Side-chain substitutions in a minibinder against a DUF4145 protein

A phenylalanine on a loop marks one edge of the site on this target, a DUF4145 domain-containing protein from Bradyrhizobium. The rest of the site spans largely nonpolar helix surfaces and a short strand.

Target sequence: MARLKSHTAEQITSAVKEIQEQTDRGSAIVGAAMMEEMLTIVLQKRMTDMNRTHYDAFFGQNGPGSTLSNKIELFYAFGLCNEPLYKAMHDIRSIRNRFAHRIEPLTFGDPSIAELVDNLSSVPFDAPNRRQKFTGLLTLILSLIFATGTDDIRVKFIGETHSVLYIDLLKQLLPEHADVMDKVFAKYNAD

Starting binder, 83 residues: MDEVIIDVGDFRIRIIRRRDRRGRYRMILIVRDLRKDRPHPPSSALELRSSNAEALDNMLRFLVELLKSNPSSVRAFIYLFRA

This is the structural model for those sequences.
Amino acid sequence: MARLKSHTAEQITSAVKEIQEQTDRGSAIVGAAMMEEMLTIVLQKRMTDMNRTHYDAFFGQNGPGSTLSNKIELFYAFGLCNEPLYKAMHDIRSIRNRFAHRIEPLTFGDPSIAELVDNLSSVPFDAPNRRQKFTGLLTLILSLIFATGTDDIRVKFIGETHSVLYIDLLKQLLPEHADVMDKVFAKYNAD
Amino acid sequence: MDEVIIDVGDFRIRIIRRRDRRGRYRMILIVRDLRKDRPHPPSSALELRSSNAEALDNMLRFLVELLKSNPSSVRAFIYLFRA
Repeated sequence: MARLKSHTAEQITSAVKEIQEQTDRGSAIVGAAMMEEMLTIVLQKRMTDMNRTHYDAFFGQNGPGSTLSNKIELFYAFGLCNEPLYKAMHDIRSIRNRFAHRIEPLTFGDPSIAELVDNLSSVPFDAPNRRQKFTGLLTLILSLIFATGTDDIRVKFIGETHSVLYIDLLKQLLPEHADVMDKVFAKYNAD
Repeated sequence: MDEVIIDVGDFRIRIIRRRDRRGRYRMILIVRDLRKDRPHPPSSALELRSSNAEALDNMLRFLVELLKSNPSSVRAFIYLFRA
């Protein structure tokens, strides 16, 4: 039986607060679990309606949507995220896995965990420590999945734009120069 | 010109609402790093499209409050927009 529960902004805010109050390991494990639940709901919304049998075949053990890794791949393949978000979700998964396979009390200070968080260096943060870097990234990921899964909203990742929206805005502010602006910004919009 | 500008730390968030040719609402969130002194500093844009203006307003309000509450994450937010 399909479970199409849309999250509310209040639920996401509460989830982020809960993650921030966990131990380092708790934040990784709970955060990844919340990410997986949200991915599952958004994927379901982009698929045909399913009875219980079809749902279990797809999301159940050995199904194409059975693991967090598979859900991230499907999310990207459906065009629901860009490559930076895709890589960030896998980074969260890797950190969760590192915490999950050790008995001793780990922190983000452990060298093997710290290495994974430091490899998030392609993600620029102004955060003062690794815990805040991790929870900050996870917060942004959950919020973007939430936006993508919100009914009646389509999300598009435009990338660095000194171009489309800026050009449209400048044309509105300076209509007498629209032709010149079209020529100047053509190279930024060329595919 | 439906435009709102919000400053969060060293970042400026510009929110532009437009209607497309099909009558659907587009809300575009542009984030700039104000520490950059160039005519075209790096910026990133997230586009939200909907036929429901209230849903867009609510979502945009959520994202703005998220960024205001997490100023250390704004640069990462810009990064996640890039192509």

The binder begins with its fourth strand paired with target R154 and K156, its first helix against target F146, and its second helix beside that loop phenylalanine, target F125. All structures and outcomes here are computed, by comparing predicted interfaces, and none is measured. Each step alters the parent sequence, the best design so far, and is compared with it. Substitutions always refer to the binder.

Step 1. Binder E47, in the fourth strand, makes a backbone hydrogen bond with target K156 and rests against I158. What does E47L do? Prediction: It ranks worse and is dropped. Leucine keeps the bond and adds packing against target K156 and L173, while binder S72 loses its backbone bond to target D126. The local contacts do not explain the decline.

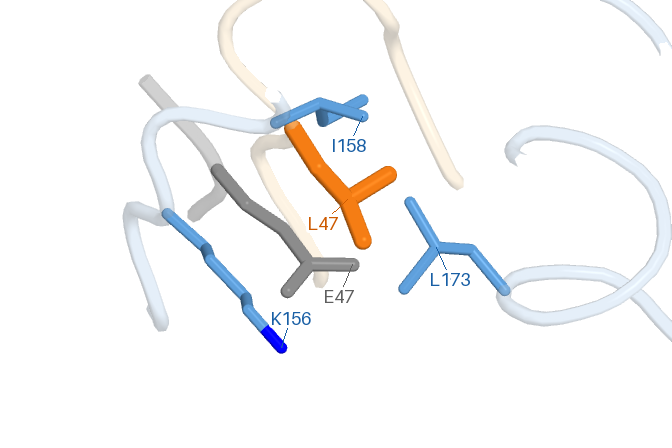
E47L beside target K156, I158 and L173, with the old side chain gray, the new one orange and target residues blue. In every panel, a dashed line is a polar contact in that particular model; a bond that most other predictions lack is treated as absent in the text.

Step 2. Binder E3, in the first strand, has no lasting target contact. In the second helix, A76 meets target P124 and F125, and L80 meets N82, P84, L137 and L140. How does E3V/A76W/L80I fare? Prediction: It ranks far better and becomes the parent sequence. The binder repositions, with W76 lying among target L120, S121, F125, K133, G136 and L137 and hydrogen-bonding to the K133 backbone. I80 touches target P84 and L85, and V3 stays unengaged. The large ring plausibly fills space that alanine cannot, although no substitution is tested alone.

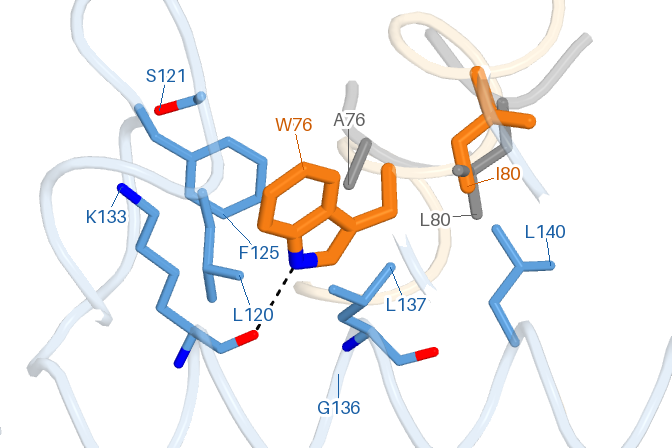
A76W and L80I with target L120, F125, K133, L137 and L140.

Step 3. Binder A45, in a loop, touches target I158. In the first helix, F62 contacts target A9, I12, S143 and F146, and L66 contacts T139 and S143. What follows from A45D/F62M/L66I? Prediction: Binding is predicted to weaken greatly, so the parent sequence stays. D45 and M62 keep the same partners in a shifted pose, while I66 makes only light contacts. A charge beside target I158 or the loss of the aromatic ring could be responsible.

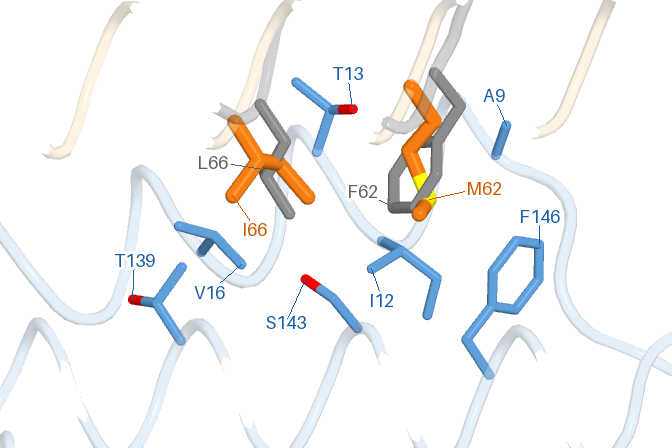
F62M and L66I with target A9, I12, V16, T139, S143 and F146.

Step 4. Binder I16, in the second strand, lacks a persistent contact. In the first helix, L56 grazes target I153, and M59 lies against F146, A147, T150 and I153. How does I16V/L56F/M59F compare? Prediction: It ranks far worse and is discarded. V16 reaches target L173 and F56 engages I153, but F59 loses T150. Two rigid rings may fit this patch poorly.

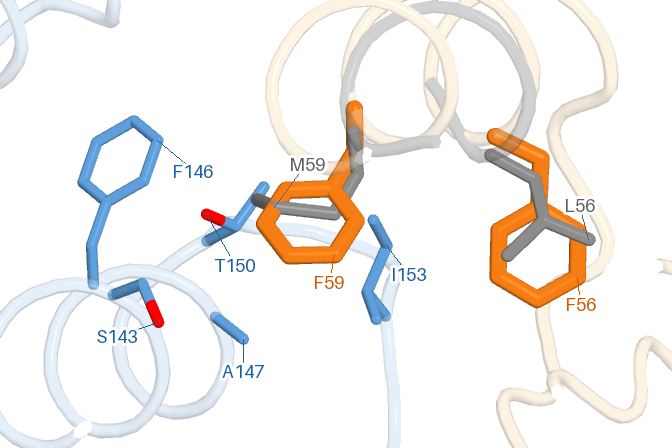
L56F and M59F near target F146, A147, T150 and I153.

Step 5. Binder L66 rests against target T139 and S143. What does L66I do by itself? Prediction: The design ranks better, and I66 is carried forward. Isoleucine only brushes target T13, V16, T139 and S143, while binder S44 gains a hydrogen bond to the target G159 backbone. The benefit may be indirect. The loss in step 3 now points to A45D, F62M or the combination.

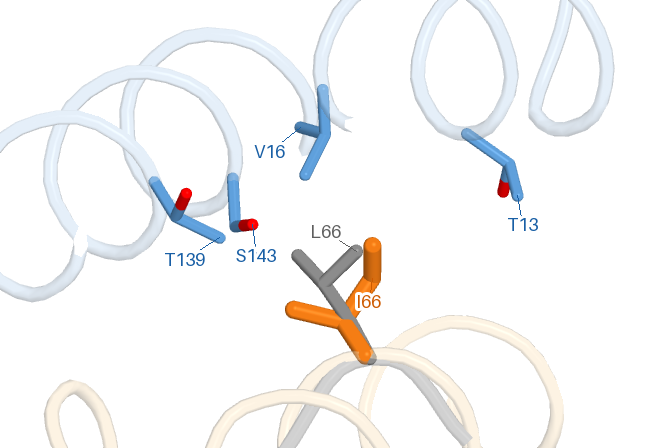
L66I among target T13, V16, T139 and S143.

Step 6. Binder F62 sits among target A9, I12, S143 and F146. What is the effect of F62R? Prediction: It is predicted to weaken binding sharply and is rejected. Arginine retains only target A9 and F146, the binder moves, and its N52 loses a hydrogen bond to target D152. This mostly nonpolar patch probably accommodates a charge badly.

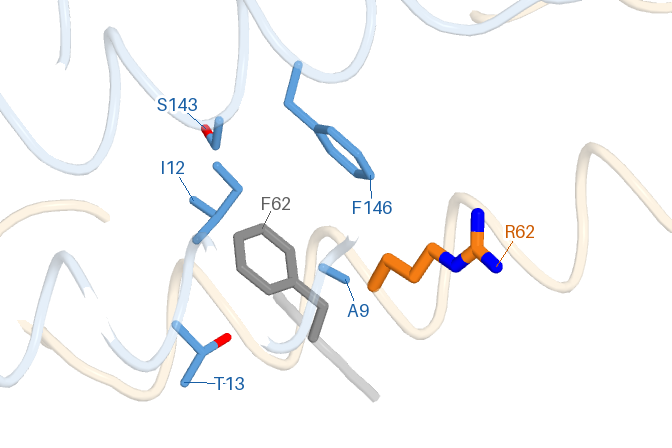
F62R with target A9, I12, S143 and F146.

Step 7. Binder V3 and the loop residue R38 make no lasting target contacts, while I80 touches target P84, L85 and A88. Where does V3I/R38K/I80E rank? Prediction: It ranks far worse, leaving the parent sequence unchanged. I3 and K38 remain unengaged. In an altered pose, E80 hydrogen-bonds to target S121 and S122 instead. Those bonds likely fail to repay the lost nonpolar packing, though I80E is not isolated.

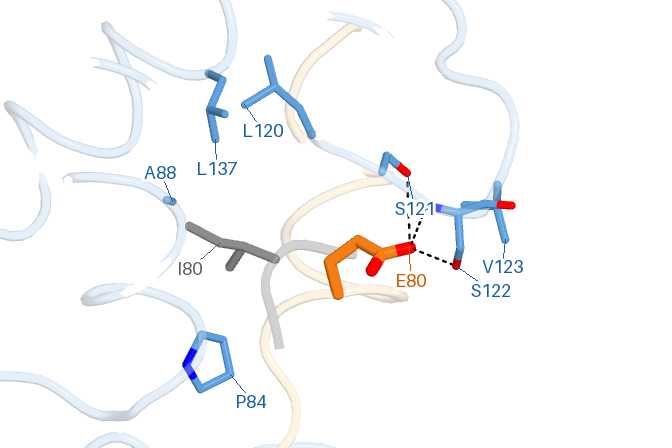
I80E with target P84, A88, S121 and S122.

Step 8. Binder A45 makes backbone bonds with target I158 and G159, and the terminal A83 skims S122. What does A45P/A83L bring? Prediction: Binding is predicted to strengthen, and both substitutions join the parent sequence. P45 keeps the bond to target I158, loses that to G159 and touches L170, while L83 reaches F185. As the binder resettles, its R14 forms a salt bridge with target E176. A stiffer loop, added nonpolar contact or both may help.

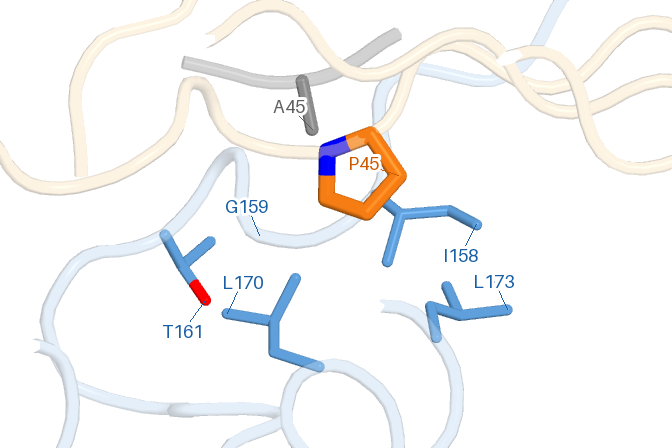
A45P near target I158, G159 and L170.

Step 9. In the second helix, binder S73 hydrogen-bonds to the backbone of target G136, and R75 leans on F125. What comes of S73A/R75K? Prediction: The pair ranks worse and is not kept. A73 touches target G136 and T139, and K75 touches F125 and D126. Alanine has no hydroxyl to make the hydrogen bond, a plausible but unisolated cause.

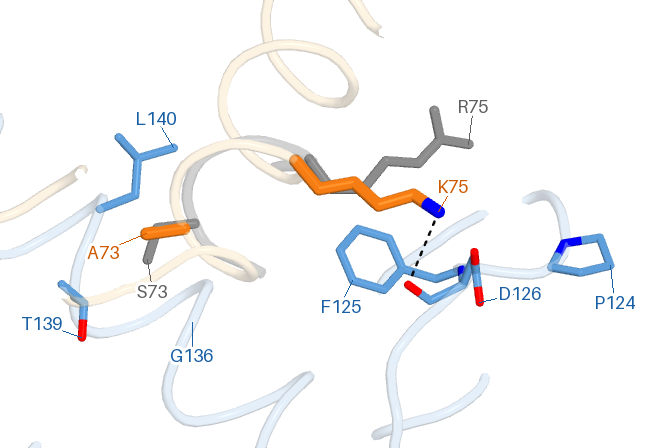
S73A and R75K with target F125, D126, G136 and T139.

Step 10. Binder R49, in the fourth strand, pairs backbones with target R154, and M59 spans F146, A147, T150 and I153. How does R49I/M59V fare? Prediction: It is predicted to weaken binding and is set aside. I49 keeps the pairing and adds packing against target R154. V59 loses target F146, probably because valine is too short, but either substitution could account for the result.

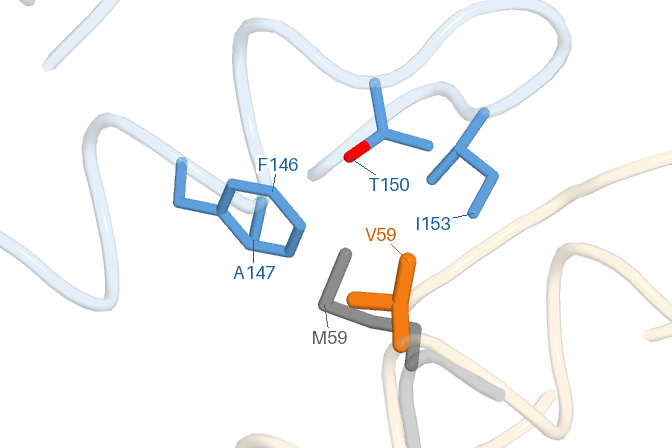
M59V beside target F146, A147, T150 and I153.

Step 11. Binder M59 has those same partners, and R82, in the tail, grazes target P84. What about M59V/R82K? Prediction: The design ranks far worse and is dropped. V59 holds only target A147 and T150, and K82 finds no regular partner. The binder shifts, breaking its R14 salt bridge to target E176. Lost reach at position 59 is again a suspect, though R82K may contribute.

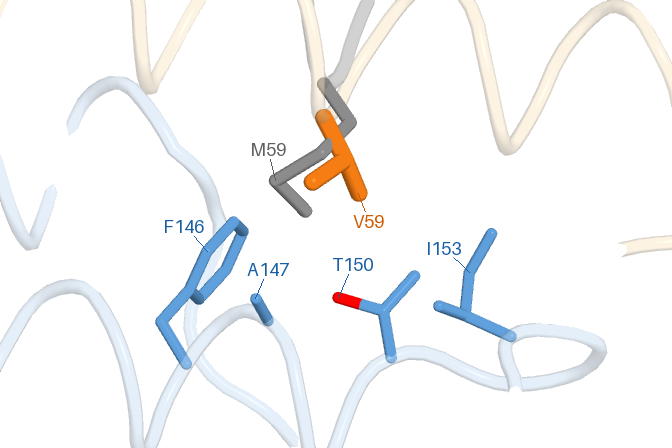
M59V with target F146, A147, T150 and I153.

Step 12. Binder F81, ending the second helix, contacts target L144 and F157, and L83 contacts F185. What does F81L/L83D do? Prediction: A large weakening of binding is predicted, so neither is retained. L81 loses target L144, D83 leaves F185 for G159, and binder Y79 loses its hydrogen bonds to target S122. A smaller side chain and a charged one probably both cover these nonpolar surfaces less well.

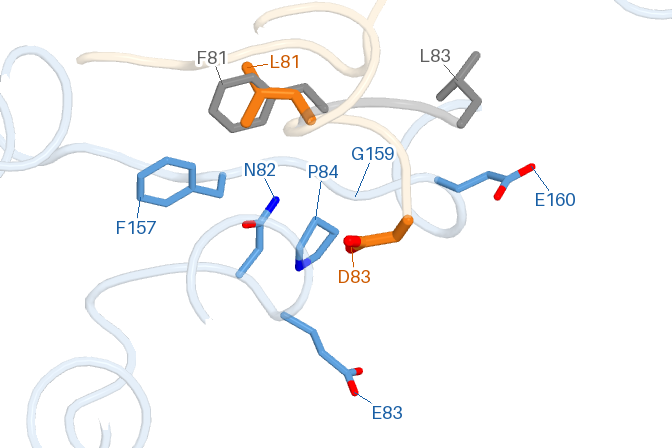
F81L and L83D near target P84, F157 and G159, with the old binder laid onto the new pose.

Step 13. Binder R49 bonds to target R154 through its backbone. How does R49I compare on its own? Prediction: It ranks worse, and arginine stays. Isoleucine preserves the bond and adds packing, while binder P45 loses target L170. The contacts offer no clear reason, but M59V is evidently not needed for a decline like that in step 10.

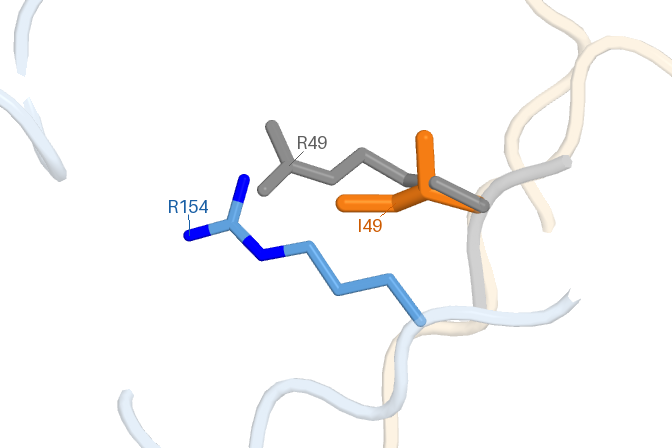
R49I beside target R154.

Step 14. Binder R32, in the third strand, touches target H177, the loop residue P41 touches V184, and L48, in the fourth strand, touches I153. What follows from R32Q/P41V/L48K? Prediction: It ranks far worse and is discarded. The binder cannot be placed reliably, so new contacts are unknown. A lysine facing nonpolar target I153 is one possible cause.

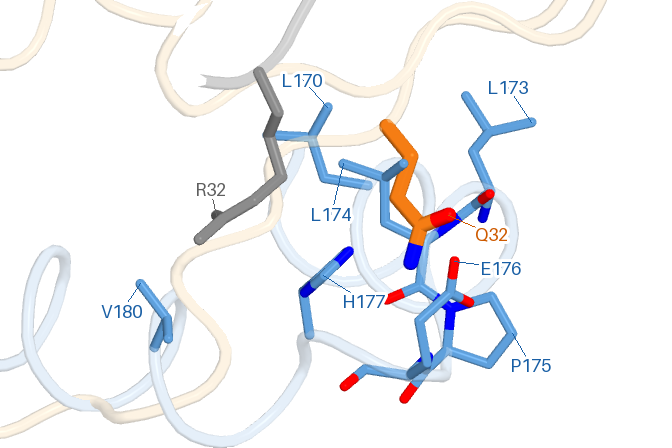
R32Q near target L173, L174, E176 and H177, with the variant laid onto the earlier design's pose.

Step 15. Binder A55, in the first helix, brushes target I153. S72, early in the second, lightly meets target F125, A127, P128, Q132 and G136, and L83 contacts F185. Where does A55I/S72P/L83P stand? Prediction: It ranks far worse and is rejected, with no dependable bound arrangement. The prolines may distort the backbone, or isoleucine may crowd its neighbours, but these possibilities cannot be separated.

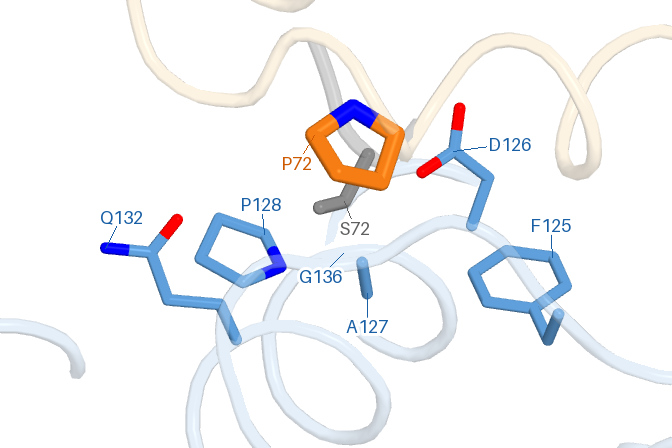
S72P near target F125, A127, P128 and Q132, with the variant laid onto the earlier design's pose.

Step 16. Binder F62 contacts target A9, I12, S143 and F146, its helix neighbour E65 has no regular partner, and F81 contacts L144 and F157. What does F62G/E65R/F81L give? Prediction: Binding is predicted to weaken, and the parent sequence stands. G62 only skims target A9 and F146, R65 grazes E10 and T13, and L81 loses L144. Removing both rings likely costs packing. Binder I66 now meets target A9 and I12, perhaps cushioning the loss.

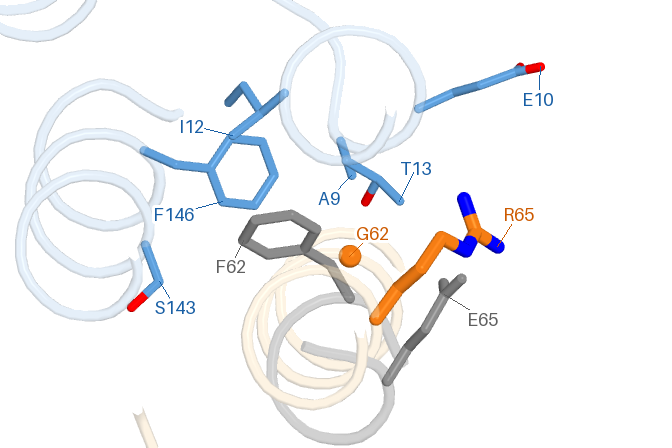
F62G and E65R with target A9, E10, I12, T13 and F146.

Step 17. Binder L83 rests against target F185. What is the effect of L83M? Prediction: It ranks worse, so leucine remains. Methionine still touches target F185, but binder P45 and N70 lose their hydrogen bonds to target I158 and Q20. The more flexible side chain may hold the tail less firmly, though the distant losses are unexplained.

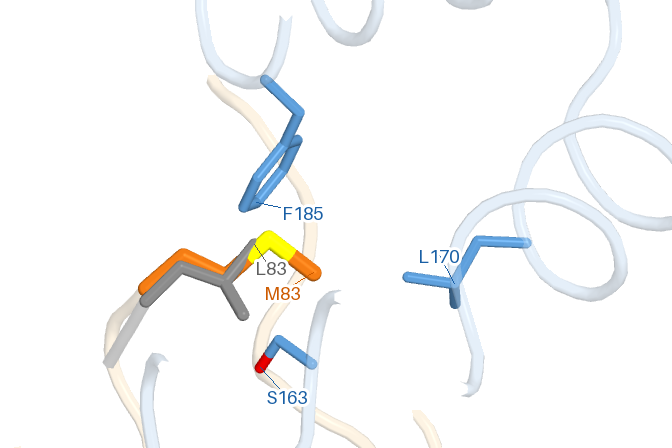
L83M with target S163, L170 and F185.

Step 18. Binder S50, in the fourth strand, hydrogen-bonds to the backbone of target D152. R75 touches target F125, and I80 meets N82, P84 and L85. How does S50E/R75K/I80H fare? Prediction: It ranks far worse and is dropped, and its placement on the target is uncertain. Glutamate might repel target D152, and histidine may suit the nonpolar patch poorly, but neither is tested alone.

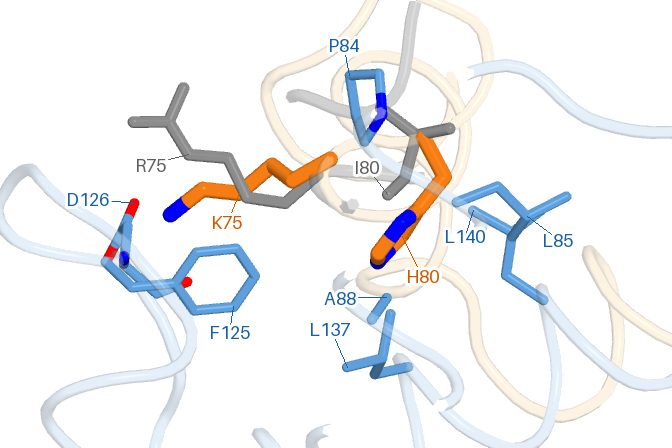
R75K and I80H near target P84, L85, F125 and D126, with the variant laid onto the earlier design's pose.

The best design is the one from step 8, carrying E3V/A45P/L66I/A76W/L80I/A83L. It ranks far better than the start, and its interface is predicted with confidence.

Final binder: MDVVIIDVGDFRIRIIRRRDRRGRYRMILIVRDLRKDRPHPPSSPLELRSSNAEALDNMLRFLVEILKSNPSSVRWFIYIFRL

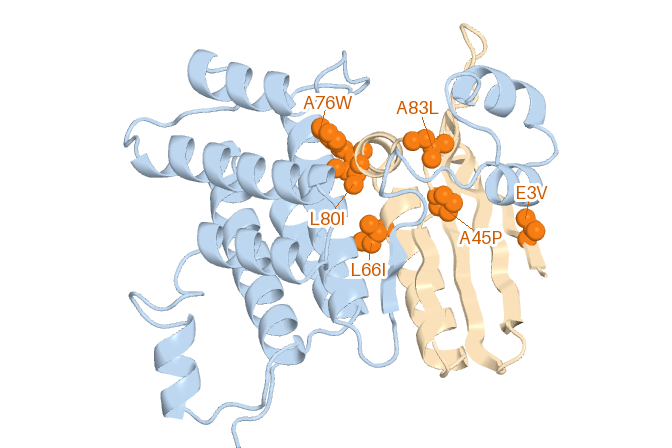
The final complex, with the target pale blue, the binder pale orange and side chains that differ from the start as orange spheres.

Against this target, the predictions favor broad nonpolar contact from both binder helices. In the second helix, that means tryptophan at 76 between target L120, F125 and L137, isoleucine at 80 against target P84 and L85, and phenylalanine at 81 against target L144 and F157. In the first, it means a long, flexible methionine at 59 and an aromatic ring at 62, both meeting target F146, with isoleucine at 66. Proline at 45 and leucine at 83 extend the contact to target L170 and F185. Several of these preferences rest on combined substitutions.

The favored design also pairs its fourth strand with target R154 and K156, keeping glutamate at 47 and arginine at 49, and uses serines at 50 and 73 to bond to the target backbone. The predictions argue against a charge at 62 and, less directly, against charges at 45, 48, 80 and 83 or smaller side chains at 59, 62 and 81. Extra contacts alone are a poor guide, since aliphatic replacements at 47 and 49 add packing yet rank worse.